# Designing a nanobody against MraZ, substitution by substitution

MraZ is a bacterial transcriptional regulator. The site addressed here is a largely helical surface, bordered by strands and loops, where hydrophobic side chains lie among polar and charged ones.

Target sequence: MLKLGFLGTFEHSLDEKGRVSIPSKYKKSIEQTTLDPEFRNIIVLVKSKEKCIEVIPAEEWARMMDEYSKNLKLDDSGEDLKYVNIKLSDASDQRIDKSGRILIPPKLRDYAGISKKAVFVGGGNRFYIWDEAEYEKYYRK

Starting nanobody: QVQLVESGGGLVQAGGSLRLSCAASGSTSNIKAMGWYRQAPGKQRELVAAIWGERIITYADSVKGRFTLSRDNAKNTVYLQMNSLKPEDTAVYYCNVFAGRDYWGQGTQVTVSS

Co-folded model of the target and the binder:
Amino acid sequence: MLKLGFLGTFEHSLDEKGRVSIPSKYKKSIEQTTLDPEFRNIIVLVKSKEKCIEVIPAEEWARMMDEYSKNLKLDDSGEDLKYVNIKLSDASDQRIDKSGRILIPPKLRDYAGISKKAVFVGGGNRFYIWDEAEYEKYYRK
Amino acid sequence: QVQLVESGGGLVQAGGSLRLSCAASGSTSNIKAMGWYRQAPGKQRELVAAIWGERIITYADSVKGRFTLSRDNAKNTVYLQMNSLKPEDTAVYYCNVFAGRDYWGQGTQVTVSS
Repeated sequence: MLKLGFLGTFEHSLDEKGRVSIPSKYKKSIEQTTLDPEFRNIIVLVKSKEKCIEVIPAEEWARMMDEYSKNLKLDDSGEDLKYVNIKLSDASDQRIDKSGRILIPPKLRDYAGISKKAVFVGGGNRFYIWDEAEYEKYYRK
Repeated sequence: QVQLVESGGGLVQAGGSLRLSCAASGSTSNIKAMGWYRQAPGKQRELVAAIWGERIITYADSVKGRFTLSRDNAKNTVYLQMNSLKPEDTAVYYCNVFAGRDYWGQGTQVTVSS
């Protein structure tokens, strides 16, 4: 019954501290699909394979971590958990403040090349944050 | 290198409470998860509760509403408050910390008598 849906493309400016508004449609989607109130205002930022930031709602991240914990104990064989270990090592959970803004940490801004303007791109059950110039380069291909 | 010091286990009657503590020391600047697993005799080790990053806490279904995980960031210490304990909670409880890899405590016995 739960369905995460992030649709559309939005542009927002960062403030001097690296905070940026979440598109209101994305914030509404998180609120409508998050069952546990403890997760309703939290998102997780991770590095994407592309030069951008992947954003995962906290409740979906929690499901991913639960699966990780089950596999960690399942065989102790060292089954390849490399994808999750990399994501967990780079992850930054951030609270959406009362004004609907989040902080993009400096390390993630540096990775994605984000400085003044960010482009939010929907991707089904998650969304992505691009620097405006990097977004233009990616989509001109 | 991360060292873990566990405390707080013991024997308690059903309905009672215990508080487990796990303090991490050493190379703690990149800790990305802290929590507790447990293992009862003849069973696989299972996640009890963990904090992922700064604020995302998950619990096993069997302990939700009875156990509370909390963290003192200044001390790199995670606590597990265990209320309304049941005999089924009897197990060795292991602290776990992820900092590039998983680190495990030596375990502390929790025994809940009828």

Residues are numbered sequentially along each chain, not by an antibody scheme. All structures were computed, and every effect on binding was inferred from those models rather than measured.

At the start, the binder's CDR2 loop lay across the target's Phe39, Ile42, Met65 and Asp93. CDR1 and CDR3 met the helix bearing Leu88 and Ser89, while CDR3 and the framework covered the stretch from Tyr68 to Leu72. Each design was built on the current lead, initially the starting nanobody, and compared with it.

## G53R

The binder's Gly53, in CDR2, only grazed the target's Asp93. With G53R introduced, predicted affinity fell sharply. The model could not place the variant reliably. Arginine might have paired with the aspartate, but this position probably lacked room for it or needed glycine's backbone freedom.

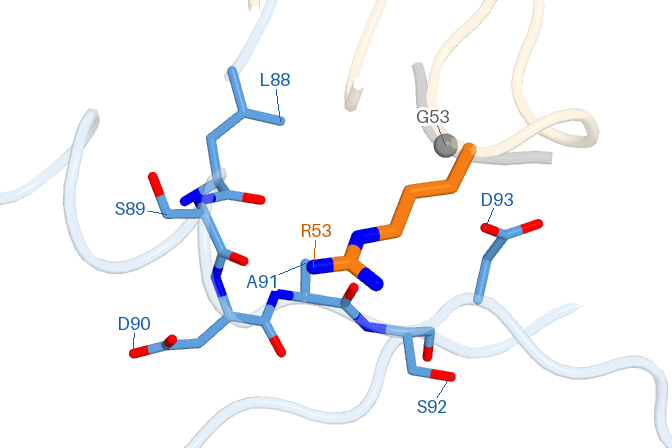
G53R laid onto the earlier design's pose near target residues Leu88 to Asp93, with the old side chain gray, the new one orange and the target blue. Only one of the repeated predictions is pictured each time, with dashes for its possible hydrogen bonds; the discussion ignores those that don't recur across predictions.

## R55H

Arg55 in CDR2 rested against the target's Ile42 and Asp93, forming hydrogen bonds and a salt bridge with the latter, but also sat near the like-charged Arg95. The R55H variant was predicted to bind about as tightly as the current lead and was not kept.

His55 still packed on both residues and hydrogen-bonded to Asp93, and the binder's Lys32 gained a hydrogen bond to the backbone of the target's Ala91. Losing the salt bridge may have been offset by relief from Arg95.

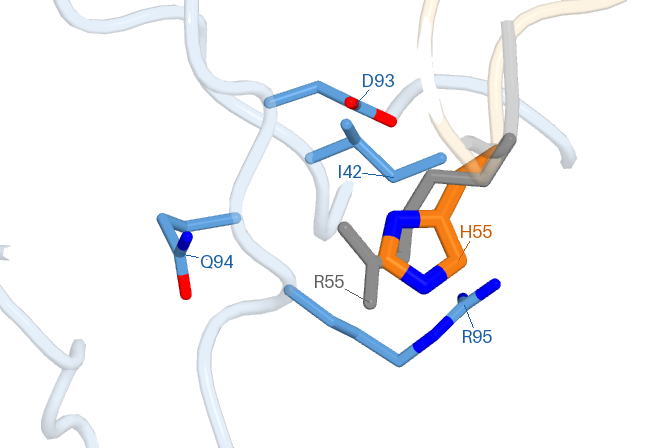
R55H beside the target's Ile42, Asp93, Gln94 and Arg95.

## R55F

Next, phenylalanine replaced the same arginine, between the target's Ile42, Asp93 and Arg95. R55F improved predicted binding, and this design became the current lead.

Phe55 kept the packing on Ile42 and Asp93 and the backbone hydrogen bond to Asp93, while extending over Gln94 and Arg95. The Lys32 bond to Ala91 appeared again, but it had brought no net gain with histidine. The likelier advantage was a broader, uncharged ring lying along the target's strand.

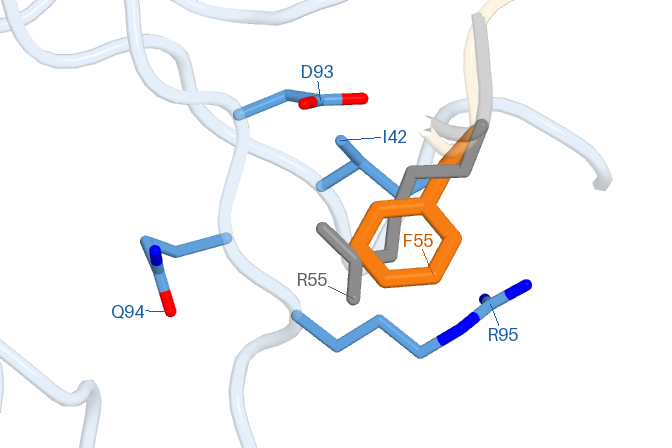
R55F with the target's Ile42 and Asp93 to Arg95.

## S29F

Ser29 in the binder's CDR1 had no consistent contact with MraZ. Under S29F, computed affinity held about steady. The ring found no lasting partner either, presumably being too far from the target, and serine stayed.

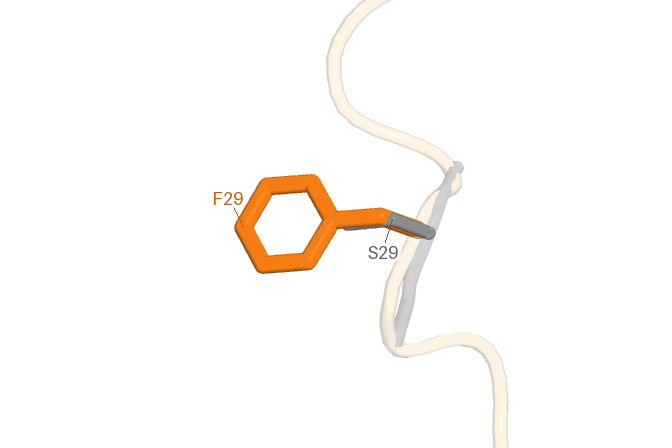
S29F, with no target residue close enough to draw.

## G53D

Aspartate was tried in place of the binder's Gly53, at the edge of the target's Asp93. With G53D, the binder was expected to bind much less tightly.

Asp53 packed against Asp93 and hydrogen-bonded to its backbone, but brought negative charges together. The binder's Trp52 and Asp102 lost hold of the target's Tyr68, and Asp102 also left Leu72. Repulsion may have contributed, but since arginine also fared badly, a need for glycine's size or flexibility fits better.

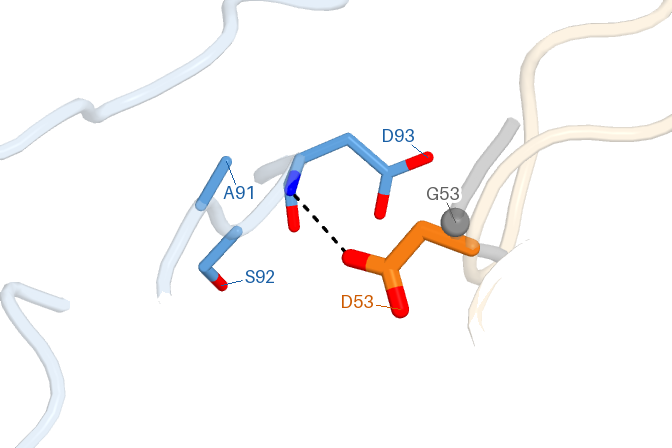
G53D near the target's Ala91, Ser92 and Asp93.

## I56M

Ile56 in CDR2 nestled among the target's Phe39, Ile42 and Ala58. The prediction for I56M was a large loss of affinity, and no dependable complex emerged. Methionine is also hydrophobic, so this patch probably favored isoleucine's compact, branched shape over a longer, flexible chain.

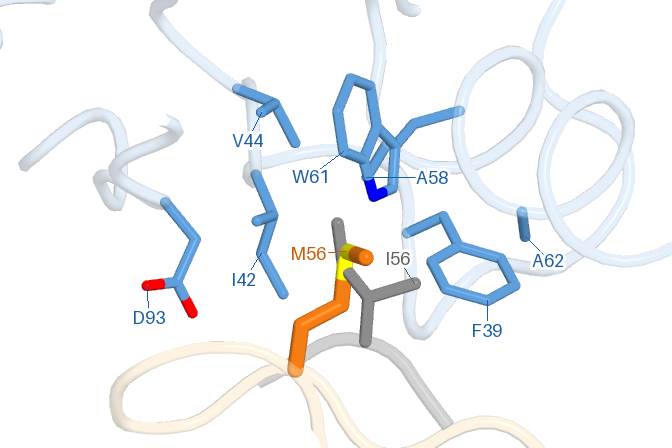
I56M among target residues including Phe39, Ile42 and Ala58.

## W52N

The binder's Trp52, also in CDR2, lay against the target's Met65, Tyr68 and Leu88. With W52N introduced, modelled affinity dropped steeply. The binding pose became uncertain, plausibly because a small polar amide could not cover the hydrophobic surface that the indole ring had.

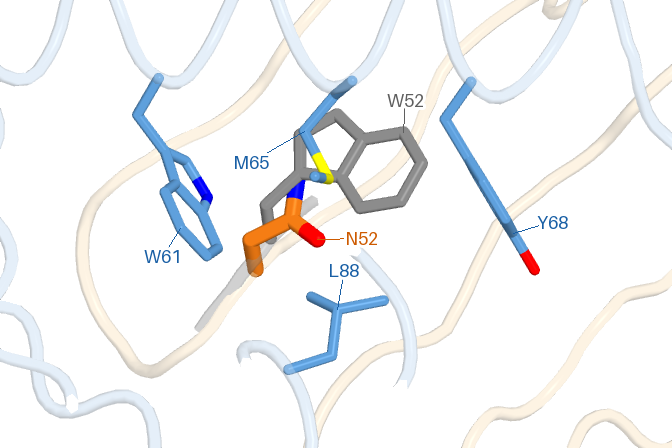
W52N with the target's Trp61, Met65, Tyr68 and Leu88.

## F98L

Phe98 in CDR3 leaned on the target's Asn85, Leu88 and Ser89. The F98L variant was predicted to bind less tightly than the current lead.

Leu98 reached only Asn85. The binder's Ile56 picked up the target's Trp61, but the Lys32 bond to Ala91 and the Asp102 contact with Leu72 disappeared. Leucine seemed too small to span this face of the helix.

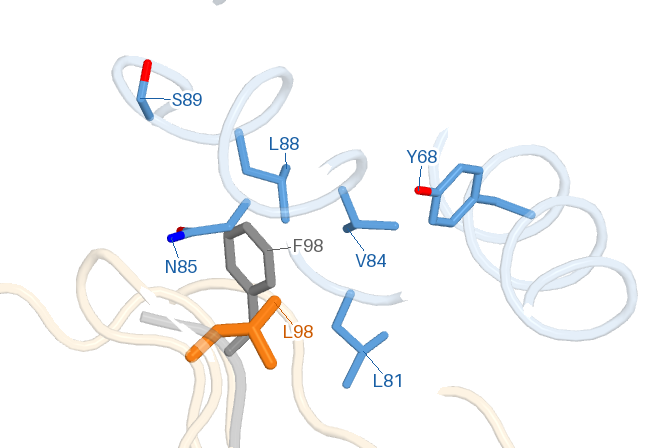
F98L near target residues including Asn85, Leu88 and Ser89.

## W52M

Methionine then stood in for the binder's Trp52, opposite the target's Met65, Tyr68 and Leu88. W52M made predicted binding far worse and left no trustworthy pose. Hydrophobicity alone was apparently insufficient: the position seemed to need a broad, rigid ring.

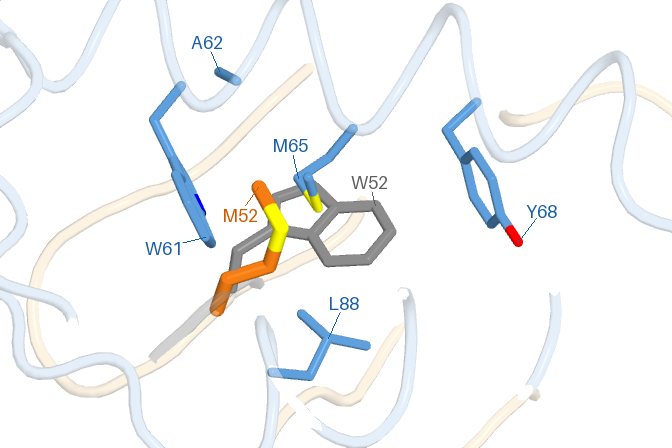
W52M facing target residues including Trp61, Met65, Tyr68 and Leu88.

## E54A

Glu54 in CDR2 hydrogen-bonded to the target's Asp93 through its own backbone. Under E54A, computed affinity was essentially unchanged, and glutamate was retained.

Ala54 made the same bond, which likely explains the tolerance. The framework's Arg45 and Trp104 lost contact with the target's Leu74 at no evident cost.

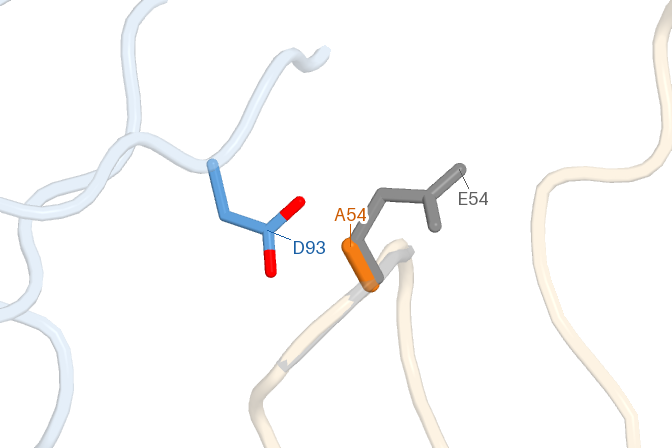
E54A beside the target's Asp93.

## G100S

Gly100 in CDR3 just brushed the target's Ser89. With G100S, the binder was expected to bind far more weakly.

Ser100 made no stable contact. Elsewhere, the binder's Lys32 lost its bond to Ala91, Trp52 slipped off Tyr68, and Phe98 left Ser89. Such scattered changes suggest that glycine allowed a loop shape or close approach on which other contacts depended.

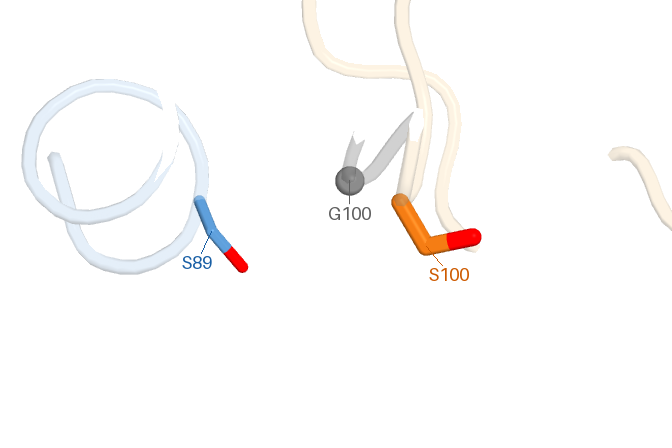
G100S beside the target's Ser89.

## I57P

Ile57 in CDR2 made only glancing contact with the target's Phe39. I57P brought a large predicted loss of affinity, with no convincing pose. So slight a contact hardly explains this; proline, which restricts the backbone and removes its amide hydrogen, may have distorted CDR2.

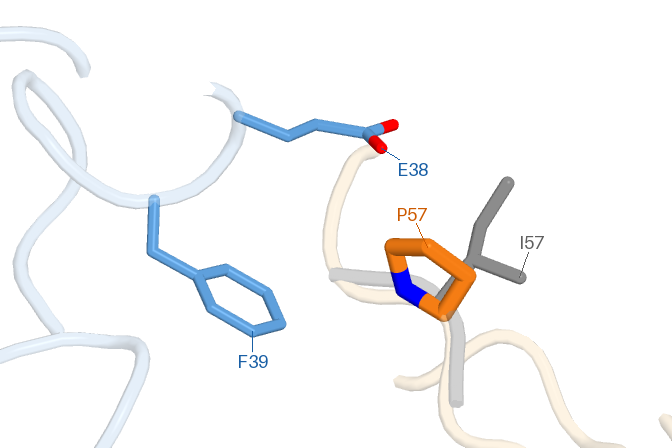
I57P near the target's Glu38 and Phe39.

## I56P

Proline was also tried at the binder's Ile56, which packed against the target's Phe39, Ile42 and Ala58. With I56P introduced, predicted affinity plunged, and the complex could not be modelled with confidence. Like methionine, proline probably fitted the patch poorly, and it may also have strained the backbone.

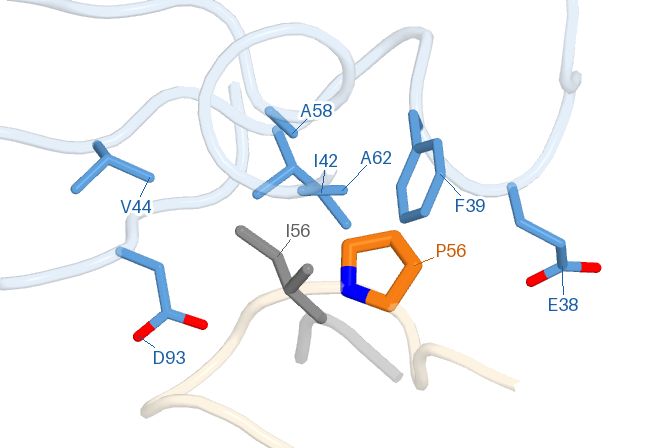
I56P laid onto the earlier design's pose, near target residues including Phe39, Ile42 and Ala58.

## K32D

Lys32 in CDR1 lay along the target's Leu88 and Ser89 and hydrogen-bonded to the backbone of Ala91. The K32D variant was predicted to bind much less tightly than the current lead.

Asp32 touched only Leu88, and the binder's Phe98 lost Ser89 too. Backbone carbonyls near the end of a helix generally welcome a positive hydrogen-bond donor, so a short, negative side chain was probably a poor match.

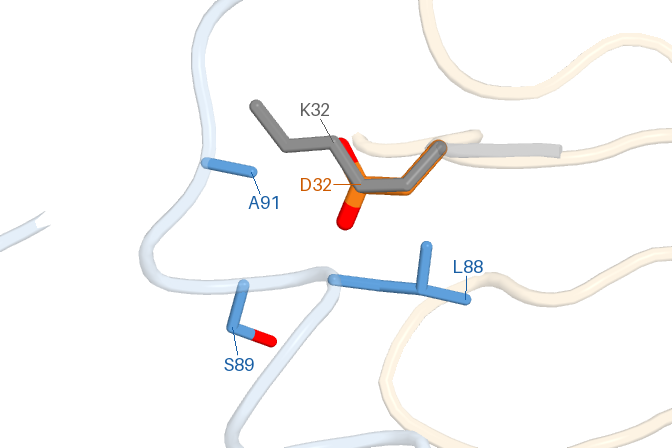
K32D with the target's Leu88, Ser89 and Ala91.

## D102H

Asp102 in CDR3 hydrogen-bonded to the target's Tyr68 and touched Leu72. D102H strengthened predicted binding, and the design became the current lead, carrying R55F with it.

His102 preserved both interactions and also packed against Tyr68. The imidazole probably helped by combining a hydrogen-bonding group with a flat surface suited to an aromatic neighbor.

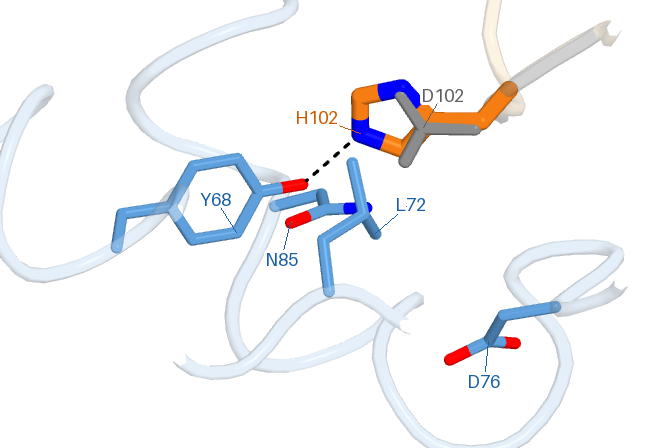
D102H near the target's Tyr68, Leu72, Asp76 and Asn85.

## W52F

In the new lead, the binder's Trp52 still contacted the target's Met65, Tyr68 and Leu88. Under W52F, computed affinity went down.

Phe52 exchanged those partners for Trp61 and Ala91, while the binder's Tyr37 gained contact with Leu72. The penalty was milder than those of asparagine and methionine on the earlier lead, suggesting that a smaller ring could partly replace the indole.

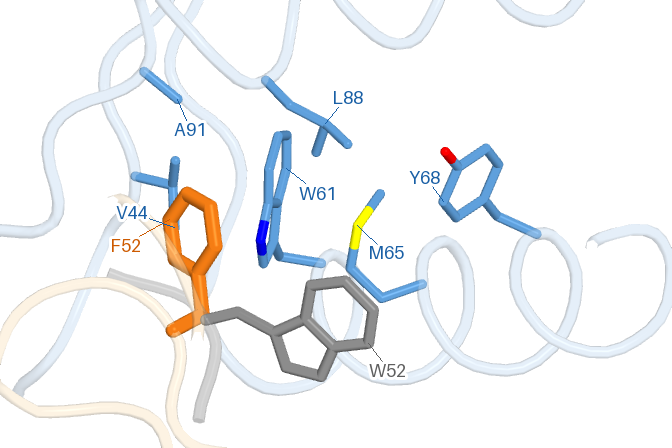
W52F among target residues including Trp61, Met65, Tyr68, Leu88 and Ala91.

## S29F with His102 in place

The binder's Ser29 still had no steady partner on MraZ. With S29F, this lead was expected to bind about as tightly as before. Phe29 again stayed clear of the target. The binder's Tyr37 picked up Leu72 without apparent benefit, and the substitution was not kept.

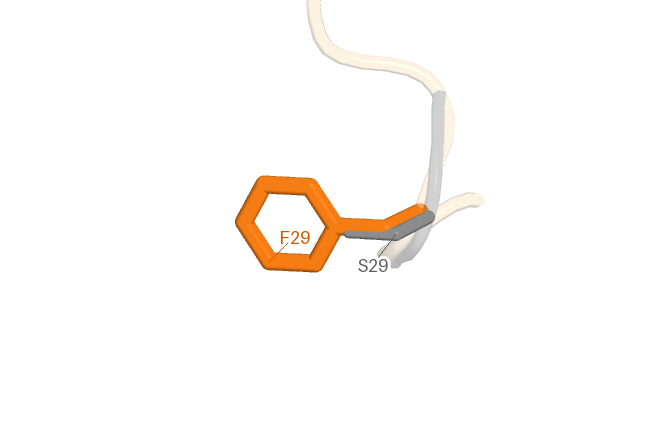
S29F, with no target residue within drawing range.

## W52E

Glutamate replaced the binder's Trp52 against the target's Met65, Tyr68 and Leu88. The prediction for W52E was a severe loss of affinity.

Glu52 instead packed on and hydrogen-bonded to the target's Trp61. The binder's Leu47 lost Ser69, and its Thr58 lost Ala62. The new bond apparently could not make up for leaving the hydrophobic patch without a large ring.

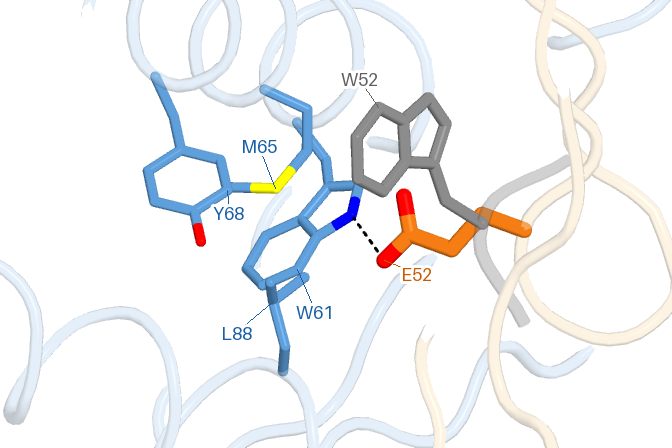
W52E with the target's Trp61, Met65, Tyr68 and Leu88.

## The final design

The best design overall was R55F+D102H, which had a confidently modelled interface and was predicted to bind better than the starting nanobody.

Final sequence: QVQLVESGGGLVQAGGSLRLSCAASGSTSNIKAMGWYRQAPGKQRELVAAIWGEFIITYADSVKGRFTLSRDNAKNTVYLQMNSLKPEDTAVYYCNVFAGRHYWGQGTQVTVSS

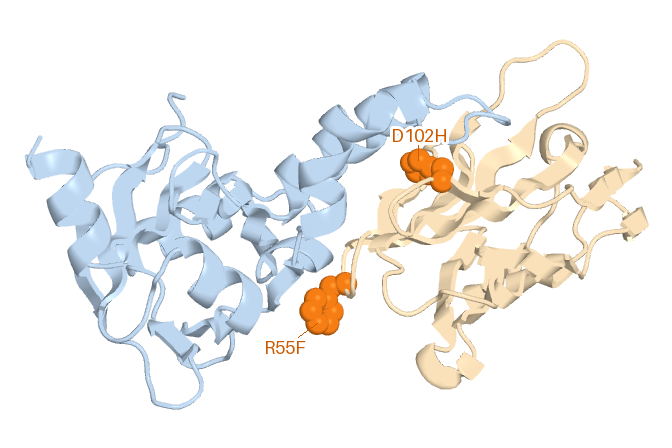
The whole final complex, with the target pale blue, the binder pale orange and the side chains that differ from the start as orange spheres.

## What MraZ wants from a binder

The predictions favored a hydrophobic center in CDR2: tryptophan at binder position 52 against the target's Met65, Tyr68 and Leu88, and isoleucine at 56 against Phe39, Ile42 and Ala58. Around it, they favored rings: phenylalanine at 55 along Asp93 to Arg95, phenylalanine at 98 across Asn85, Leu88 and Ser89, and histidine at 102 to both hydrogen-bond and pack with Tyr68. At 32, lysine's long reach to the Ala91 backbone was preferred to aspartate.

The binder's framework residues Arg45, Tyr94 and Trp104 also contacted the target's loop around Leu74 in the final model, though none was varied. Positions 29 and 54 tolerated the substitutions tried but gained nothing.

The models argued against replacing the binder's Gly53 or Gly100, putting proline at 56 or 57, trading Ile56 for methionine, or shrinking the rings at 52 and 98. Both predicted gains came from exchanging a charged side chain for a ring that kept an existing hydrogen bond and covered more of the target.